# Nanobody variants against the transcriptional regulator SarZ

SarZ is a bacterial transcriptional regulator of the helix-turn-helix type. The site considered here is mostly helical and combines nonpolar side chains with polar and charged ones. The binder is a 115-residue nanobody, numbered sequentially along its chain. All structures and binding effects described here are computed, not measured.

Target sequence: MCFALYAASNTLTRTYRSLLEPLDLTYPQFVVMMALWEQDSVCITHLATCTKLGLPTMTPLLKRLEDKKLLKREASPADDRQKLIVLTTEGKALAVQGEAVTKEAFRQTGFQQSEAMQLLDLCHQMLKRMETDESL

Starting nanobody: QVQLVESGGGLVQAGGSLRLSCAASGFSVSNTVTAWYRQAPGKEREWVAAILLSPSNTKYADSVKGRFTISRDNAKNTVYLQMNSLKPEDTAVYYCYVLGSDIYWGQGTQVTVSA

Modelled complex:
Amino acid sequence: MCFALYAASNTLTRTYRSLLEPLDLTYPQFVVMMALWEQDSVCITHLATCTKLGLPTMTPLLKRLEDKKLLKREASPADDRQKLIVLTTEGKALAVQGEAVTKEAFRQTGFQQSEAMQLLDLCHQMLKRMETDESL
Amino acid sequence: QVQLVESGGGLVQAGGSLRLSCAASGFSVSNTVTAWYRQAPGKEREWVAAILLSPSNTKYADSVKGRFTISRDNAKNTVYLQMNSLKPEDTAVYYCYVLGSDIYWGQGTQVTVSA
């Protein structure tokens, strides 16, 4: 199990790296963009939770995406202590290409839709169990 | 019917220039990410250059930076690769790549750079 997950994850990461070269995105940057395409205008802590990236990793990553003009960091109207992460027009438009990348990555796995849904469910269950059982 | 057709390949002396064209039909290249890849004999296909959604947002592989220029003419629905200061190691089949709502590849055009 552990080696199979390791090998599958590395292979999938290499596939995304190849597909993302023309977009000038790293895989972690793409994961952040995918989260924003699903729910725009969110705070950094929400985004860190969704992507499983720590805040120290998230801050410089968002800076690089902002430098690429794909998102902006704005003060929240409801809470000026919070910054909202907001897609630009260019960042929103890139969602079309993002969907094509994920479809192609899925196509390269050779999975049927049902097999992919089963794998997704098992991965979510494992993550939930390991997080719930974790002692500090 | 979606097609990408490359042209402009051929034989050229080292130090010479070529301009590759990739004409798209059945879809618009505006609001797409377009790129060129190449594959030398016995090697894996490698990325060469890309032009992103913003027309001024271009990227190049280190091996071609400063020598190649990618551009897009939305009115002609065509993507170009201007290749200057060509070297024998640039010899390859060059493929047009368009990432829109799906991924499209051209058939390839041969570029041969003689010493």

On one side of the site, the binder's V33, Y37, A50 and Y97 gather around target P22, while its V33, L52 and L99 meet target L23. Binder W47 lies against target E21, and binder K59 forms a salt bridge with target D24. On the other side, binder residues from all three CDR loops contact the target helix running from A93 to E104.

Every swap is in the binder. Each variant is made from, and compared with, the best design so far, called the template.

## A50W, L99H and G100V

A50 in CDR2 rests against target P22. In CDR3, L99 contacts target L23, Q97 and V101 and hydrogen-bonds to Q97 through its backbone, while G100 grazes target V96, Q97 and A100. Together, the three swaps are predicted to reduce affinity sharply, and the template stands.

No reliable pose emerges. Crowding by tryptophan or valine, or a polar histidine in a nonpolar niche, could each be responsible.

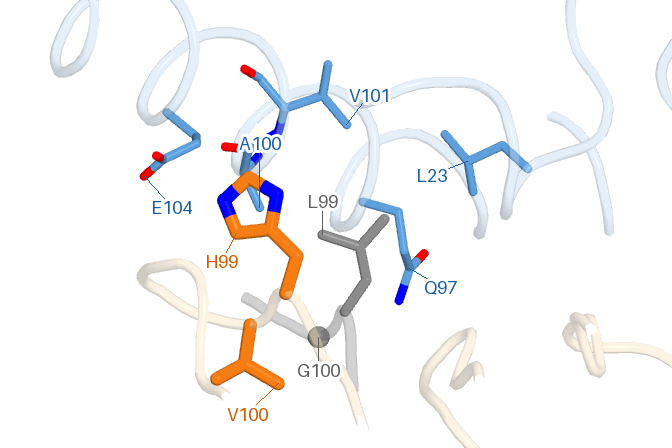
L99H and G100V laid onto the template's pose near target L23, Q97, A100, V101 and E104, with old side chains in gray, new ones in orange and target residues in blue. Throughout, dashed lines are the polar contacts of just the one model drawn; the text counts only contacts that most of the models share.

## V33T, G100S and D102S

V33 in CDR1 sits against target P22, L23 and Q97, while G100 and D102 in CDR3 lie at the edge of the interface near target A100. Given these swaps, the binder is predicted to bind worse, so none is kept.

T33 stays against P22 and L23 and hydrogen-bonds to Q97, and both serines remain peripheral. Binder L99, however, loses its backbone bond to target Q97. The new polar contacts may not repay that loss, although no single swap can be blamed.

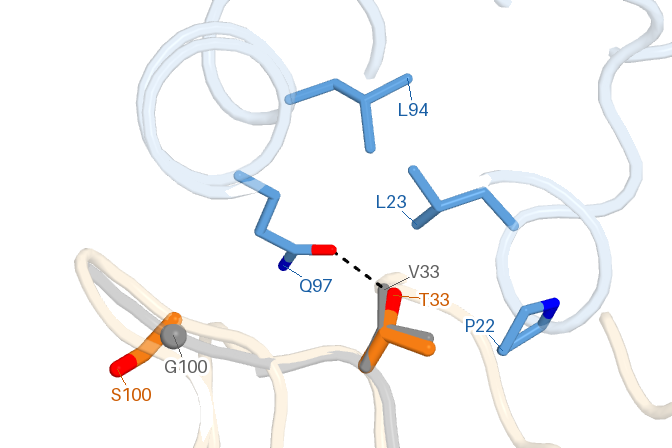
V33T and G100S with target P22, L23, L94 and Q97.

## S54Y

S54 in CDR2 only brushes target E90. Under S54Y, the interface is expected to become weaker, and the template is unchanged.

The variant cannot be placed on the target with confidence. A large aromatic ring may be hard to accommodate at this polar rim.

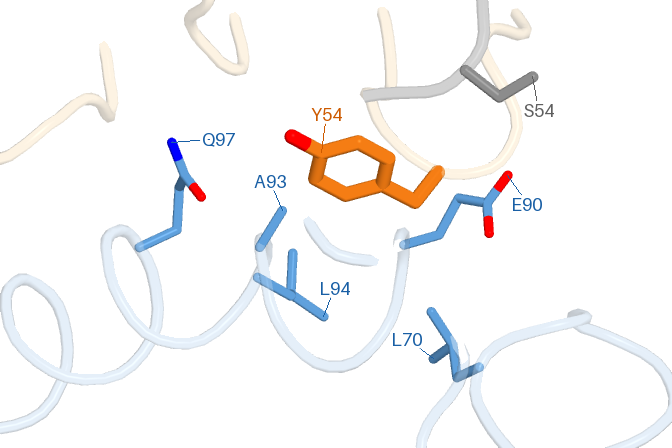
S54Y with target L70, E90, A93, L94 and Q97.

## N31G, T34N and T58I

N31 in CDR1 bonds through its backbone to target Q97, whereas T34 in CDR1 and T58 in CDR2 have no steady target contact. Here the three swaps lower predicted binding and are set aside.

The pose is too uncertain to read contacts from. Glycine might loosen the stretch of CDR1 that faces Q97, but the effects cannot be separated.

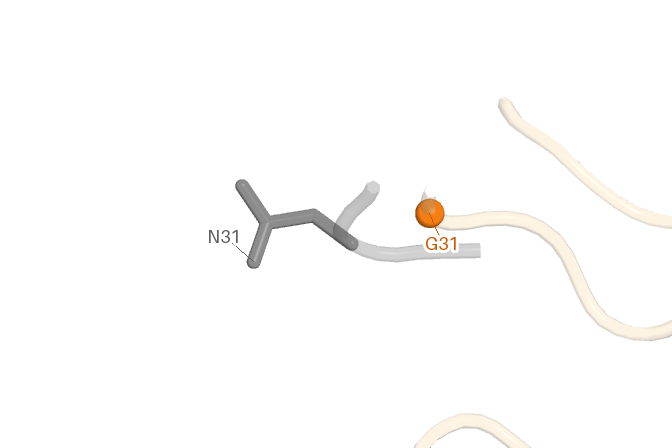
N31G, with no target residue close enough to be drawn.

## S101L

S101 in CDR3 makes a backbone hydrogen bond to target K103. With leucine in its place, computed affinity falls far below that of the template, which is retained.

No dependable pose is found. A backbone bond does not itself require serine, so the small polar side chain may matter indirectly, through the shape of the loop.

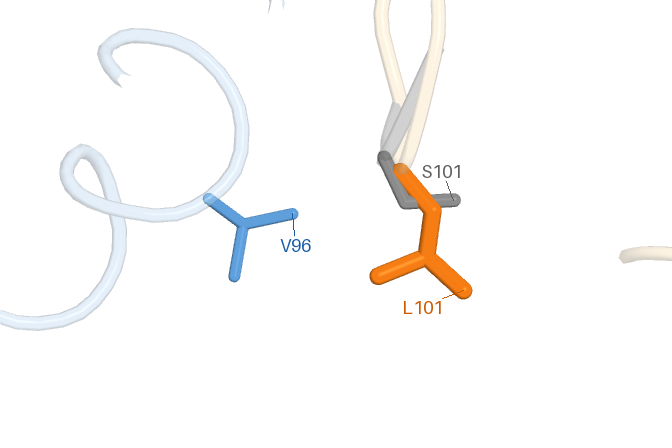
S101L beside target V96.

## D102S

D102 in CDR3 has only glancing contact with target A100. Compared with the template, D102S alone is predicted to enhance affinity, and this variant becomes the template.

S102 touches A100 just as lightly, so the contacts do not explain the gain. The result does suggest that the earlier loss with V33T, G100S and D102S arose from one or both of the other swaps.

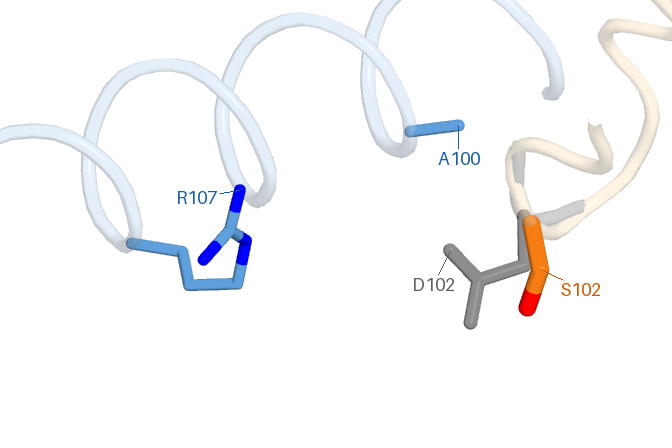
D102S with target A100 and R107.

## L52N

L52 in CDR2 makes a nonpolar contact with target L23. Given L52N, the binder is expected to bind about as well as before, and the template keeps its leucine.

N52 only skims target P22, L23 and L94. The leucine's contact therefore seems dispensable.

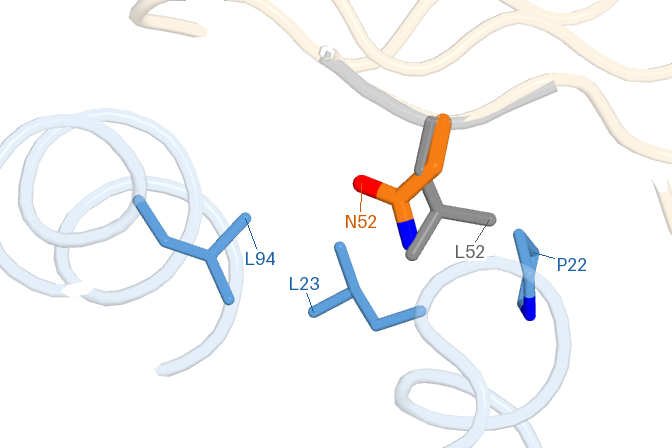
L52N with target P22, L23 and L94.

## L52N, S54N and S102D

L52 lies against target L23, S54 brushes target E90, and S102 grazes target A100. Under these swaps, the last of which restores the starting aspartate, the modelled interface becomes stronger. The new template differs from the start only by L52N and S54N.

N52 now hydrogen-bonds to the backbone of target L23, a bond that a leucine side chain cannot make. N54 and D102 keep the light contacts of their predecessors. Since L52N alone makes little difference, the gain may depend on the combination.

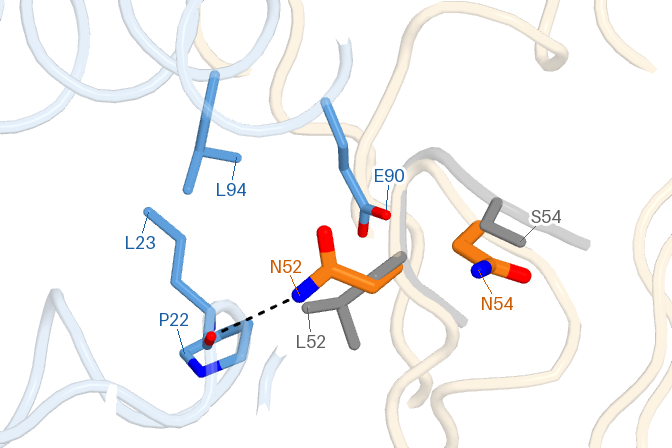
L52N and S54N with target P22, L23, E90 and L94.

## L99P

L99 in CDR3 bridges the two sides of the site, contacting target L23, Q97 and V101. Here proline lowers predicted binding by a large margin and is not adopted.

P99 keeps the L23 contact and the backbone bond to Q97 but no longer fits snugly against Q97 or V101. The pose shifts: binder Y37 and Y97 bond to the backbones of target S18 and L19, respectively, and binder W47 meets target P22. Meanwhile, binder N31 and V33 lose their hold on target Q97, and N52 loses its bond to target L23. Proline is probably too short and rigid to span the site as leucine does.

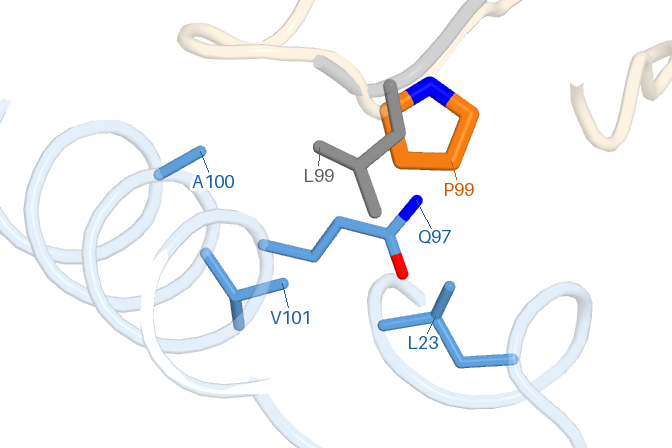
L99P with target L23, Q97, A100 and V101.

## S101W

In the current template, S101 lightly touches target V96, A100 and K103. With S101W, computed affinity decreases, and serine stays.

W101 makes a backbone bond to target K103, while binder N52 loses its bond to target L23. Both leucine and tryptophan fare poorly here, suggesting that bulky nonpolar groups do not suit this position. Size alone is not the explanation, since the larger tryptophan costs less, albeit on a different template.

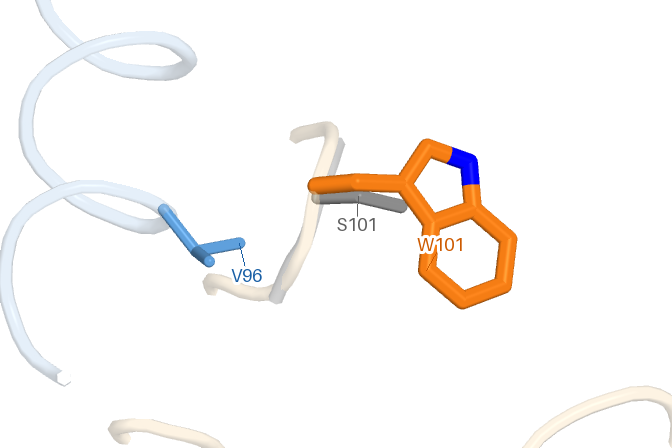
S101W beside target V96.

## T32S

T32 in CDR1 makes marginal contact with target Q97. T32S is predicted to leave affinity about the same and is not carried forward.

S32 is equally marginal, so threonine's methyl group appears to add little. The bond from binder N52 to target L23 disappears here too, without evident cost.

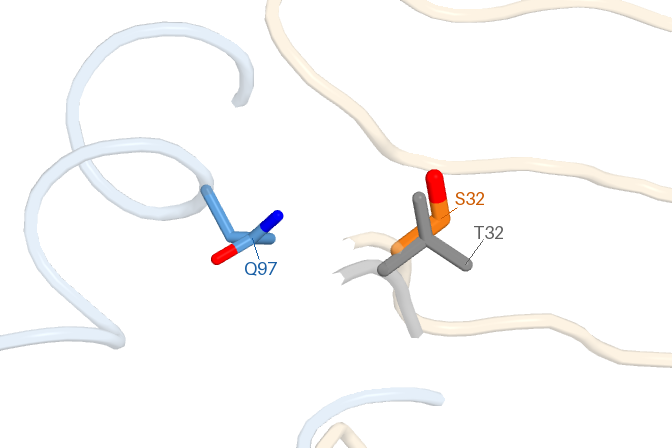
T32S beside target Q97.

## Y97L

Binder Y97 in CDR3 lies against target P22. Given Y97L, the binder is expected to bind worse, and the tyrosine is kept.

L97 has no steady target contact, and N52 again loses its bond. Binder W47 picks up target P22 and binder Y37 bonds to the backbone of target S18, apparently without compensating. Aromatic rings often stack well against proline, and leucine probably lacks the necessary reach and flat face.

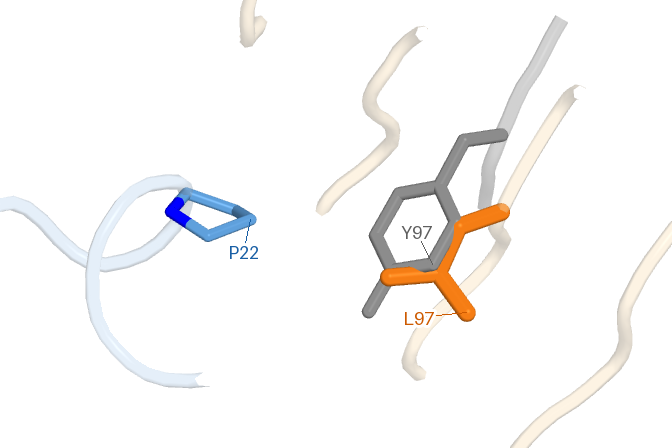
Y97L beside target P22.

## T34N

T34 in CDR1 makes no lasting contact with the target. Under T34N alone, the interface is expected to become stronger, and the swap joins L52N and S54N in the template.

N34 does not engage the target either, and the bond from binder N52 to target L23 is absent, so the contacts leave the gain unexplained. An indirect effect on neighboring binder residues such as V33 is possible. The same swap was part of an unfavorable trio on the starting design, which shows how little a grouped result says about each member.

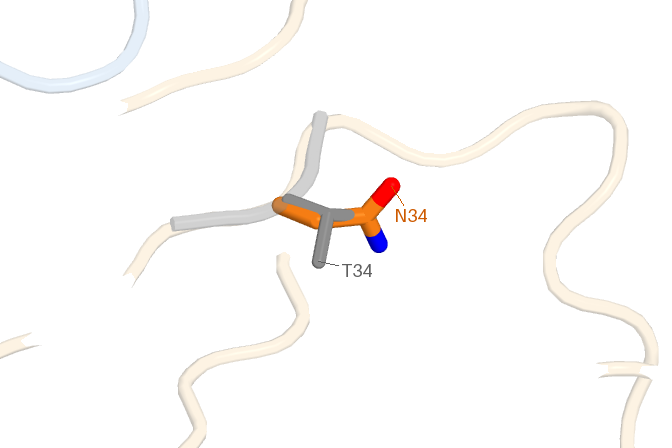
T34N, with no target residue close enough to be drawn.

## N52L, N54S and S101T

N52 now skims target P22, L23, E90 and L94, N54 brushes target E90, and S101 bonds through its backbone to target K103. Here the two CDR2 reversions and S101T together lower predicted binding, leaving the template as it is.

L52 regains its contact with L23, and S54 stays loosely beside E90. T101 leans against target V96 and lacks the K103 bond. The loss could come from either loop.

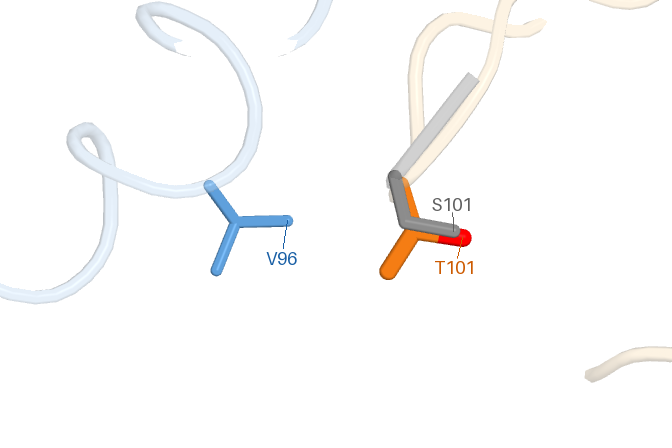
S101T beside target V96.

## S28P

S28 in CDR1 has no stable contact with the target. With S28P, computed affinity roughly matches that of the template, which is retained.

P28 also stays clear of the target. This part of the loop seems to tolerate a rigid residue without benefiting from it.

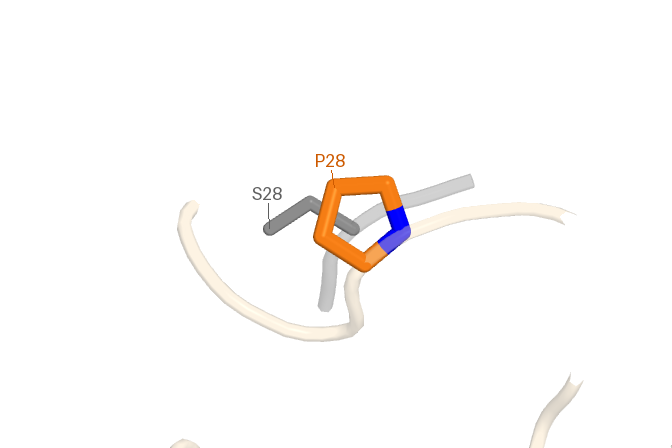
S28P, with no target residue close enough to be drawn.

## N57G, Y97E and L99R

N57 in CDR2 grazes target E90, binder Y97 covers target P22, and L99 contacts target L23, Q97 and V101. The three swaps are predicted to reduce affinity greatly, and none is adopted.

No trustworthy pose results. Burying charged side chains against a largely nonpolar patch is a plausible cause, consistent with the other swaps at positions 97 and 99, although N57G may contribute.

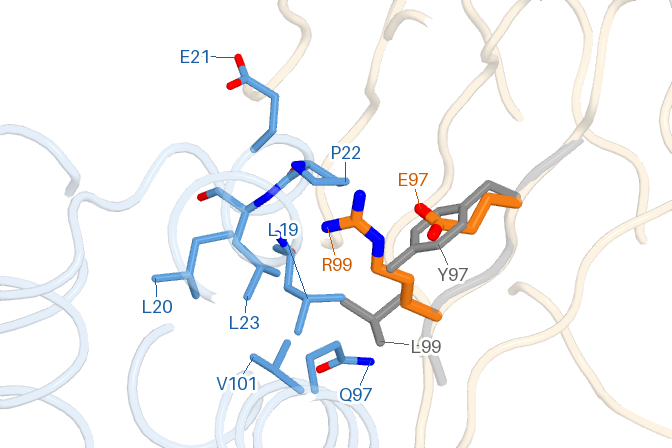
L99R and Y97E laid onto the template's pose near target L19, L20, E21, P22, L23, Q97 and V101.

## L53I

L53 in CDR2 nestles against target A93 and L94. Given L53I, the binder is predicted to bind worse, so leucine remains.

I53 keeps these contacts and also reaches target Q97, so lost contact is not the explanation. Isoleucine branches closer to the backbone, which may strain the loop or fit the helix less well.

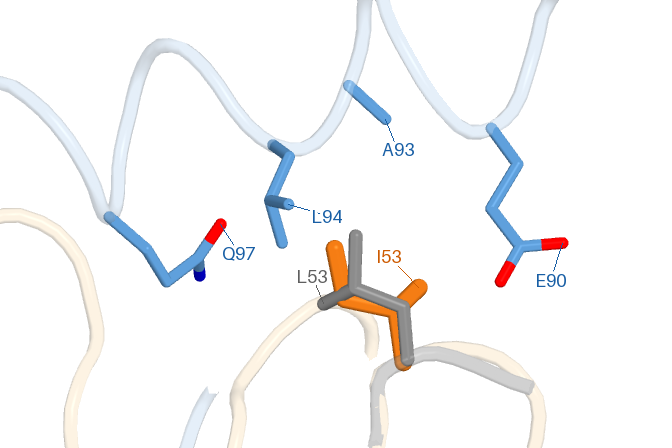
L53I with target E90, A93, L94 and Q97.

## N52L

N52 sits loosely among target P22, L23, E90 and L94. Under N52L alone, the modelled interface becomes weaker, and asparagine is kept.

L52 once more lies against L23, apparently to no advantage. The two residues were about equal on an earlier template, so the preference for asparagine seems to depend on context, perhaps on N34 or N54. The hydrogen bond to L23 is an unlikely explanation, because the current template lacks it.

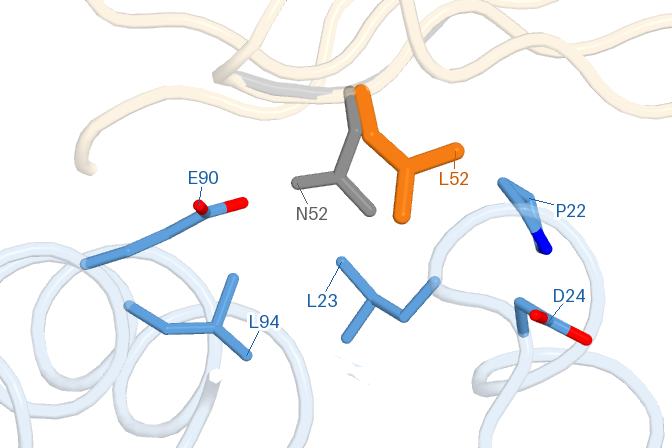
N52L with target P22, L23, D24, E90 and L94.

## The resulting design

The best design carries T34N, L52N and S54N and is predicted to bind far better than the starting nanobody. Its interface is modelled with moderate confidence. None of the three asparagines makes a firm target contact, so their benefit may be indirect.

Final nanobody: QVQLVESGGGLVQAGGSLRLSCAASGFSVSNTVNAWYRQAPGKEREWVAAINLNPSNTKYADSVKGRFTISRDNAKNTVYLQMNSLKPEDTAVYYCYVLGSDIYWGQGTQVTVSA

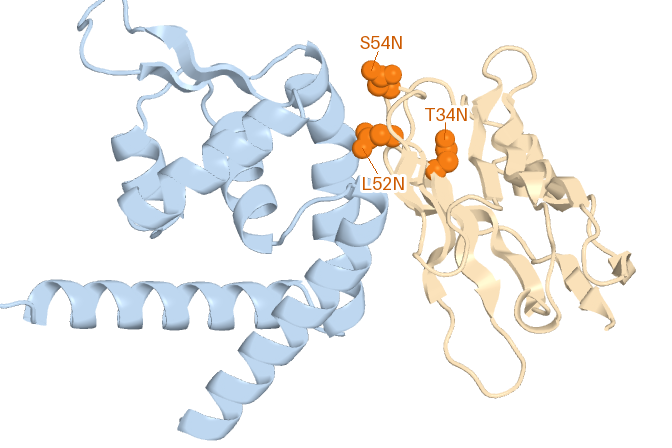
The final complex, with the target in pale blue, the binder in pale orange and side chains that differ from the start as orange spheres.

## What the predictions favor against SarZ

The predictions favor a nonpolar cover over target P22 and L23, supplied by binder V33, A35, A50, Y97 and L99. The clearest preferences are an aromatic ring at binder position 97, a leucine at 99 that spans target L23, Q97 and V101, and a leucine at 53 against target A93 and L94.

Around this core, binder N31 and L99 make backbone bonds to target Q97, and binder S101, best left as serine, makes one to target K103. Binder W47 against target E21, I103 against target E104 and the salt bridge from K59 to target D24 complete the interface, although no swap tests them. Asparagine is favored at binder position 34, at 52 in the final context, and at 54 as part of a combination.

The predictions disfavor proline at binder position 99, isoleucine at 53, leucine at 97, tyrosine at 54 and bulky nonpolar residues at 101. Polar or charged residues in the core also appear unfavorable, though that evidence comes only from combined swaps.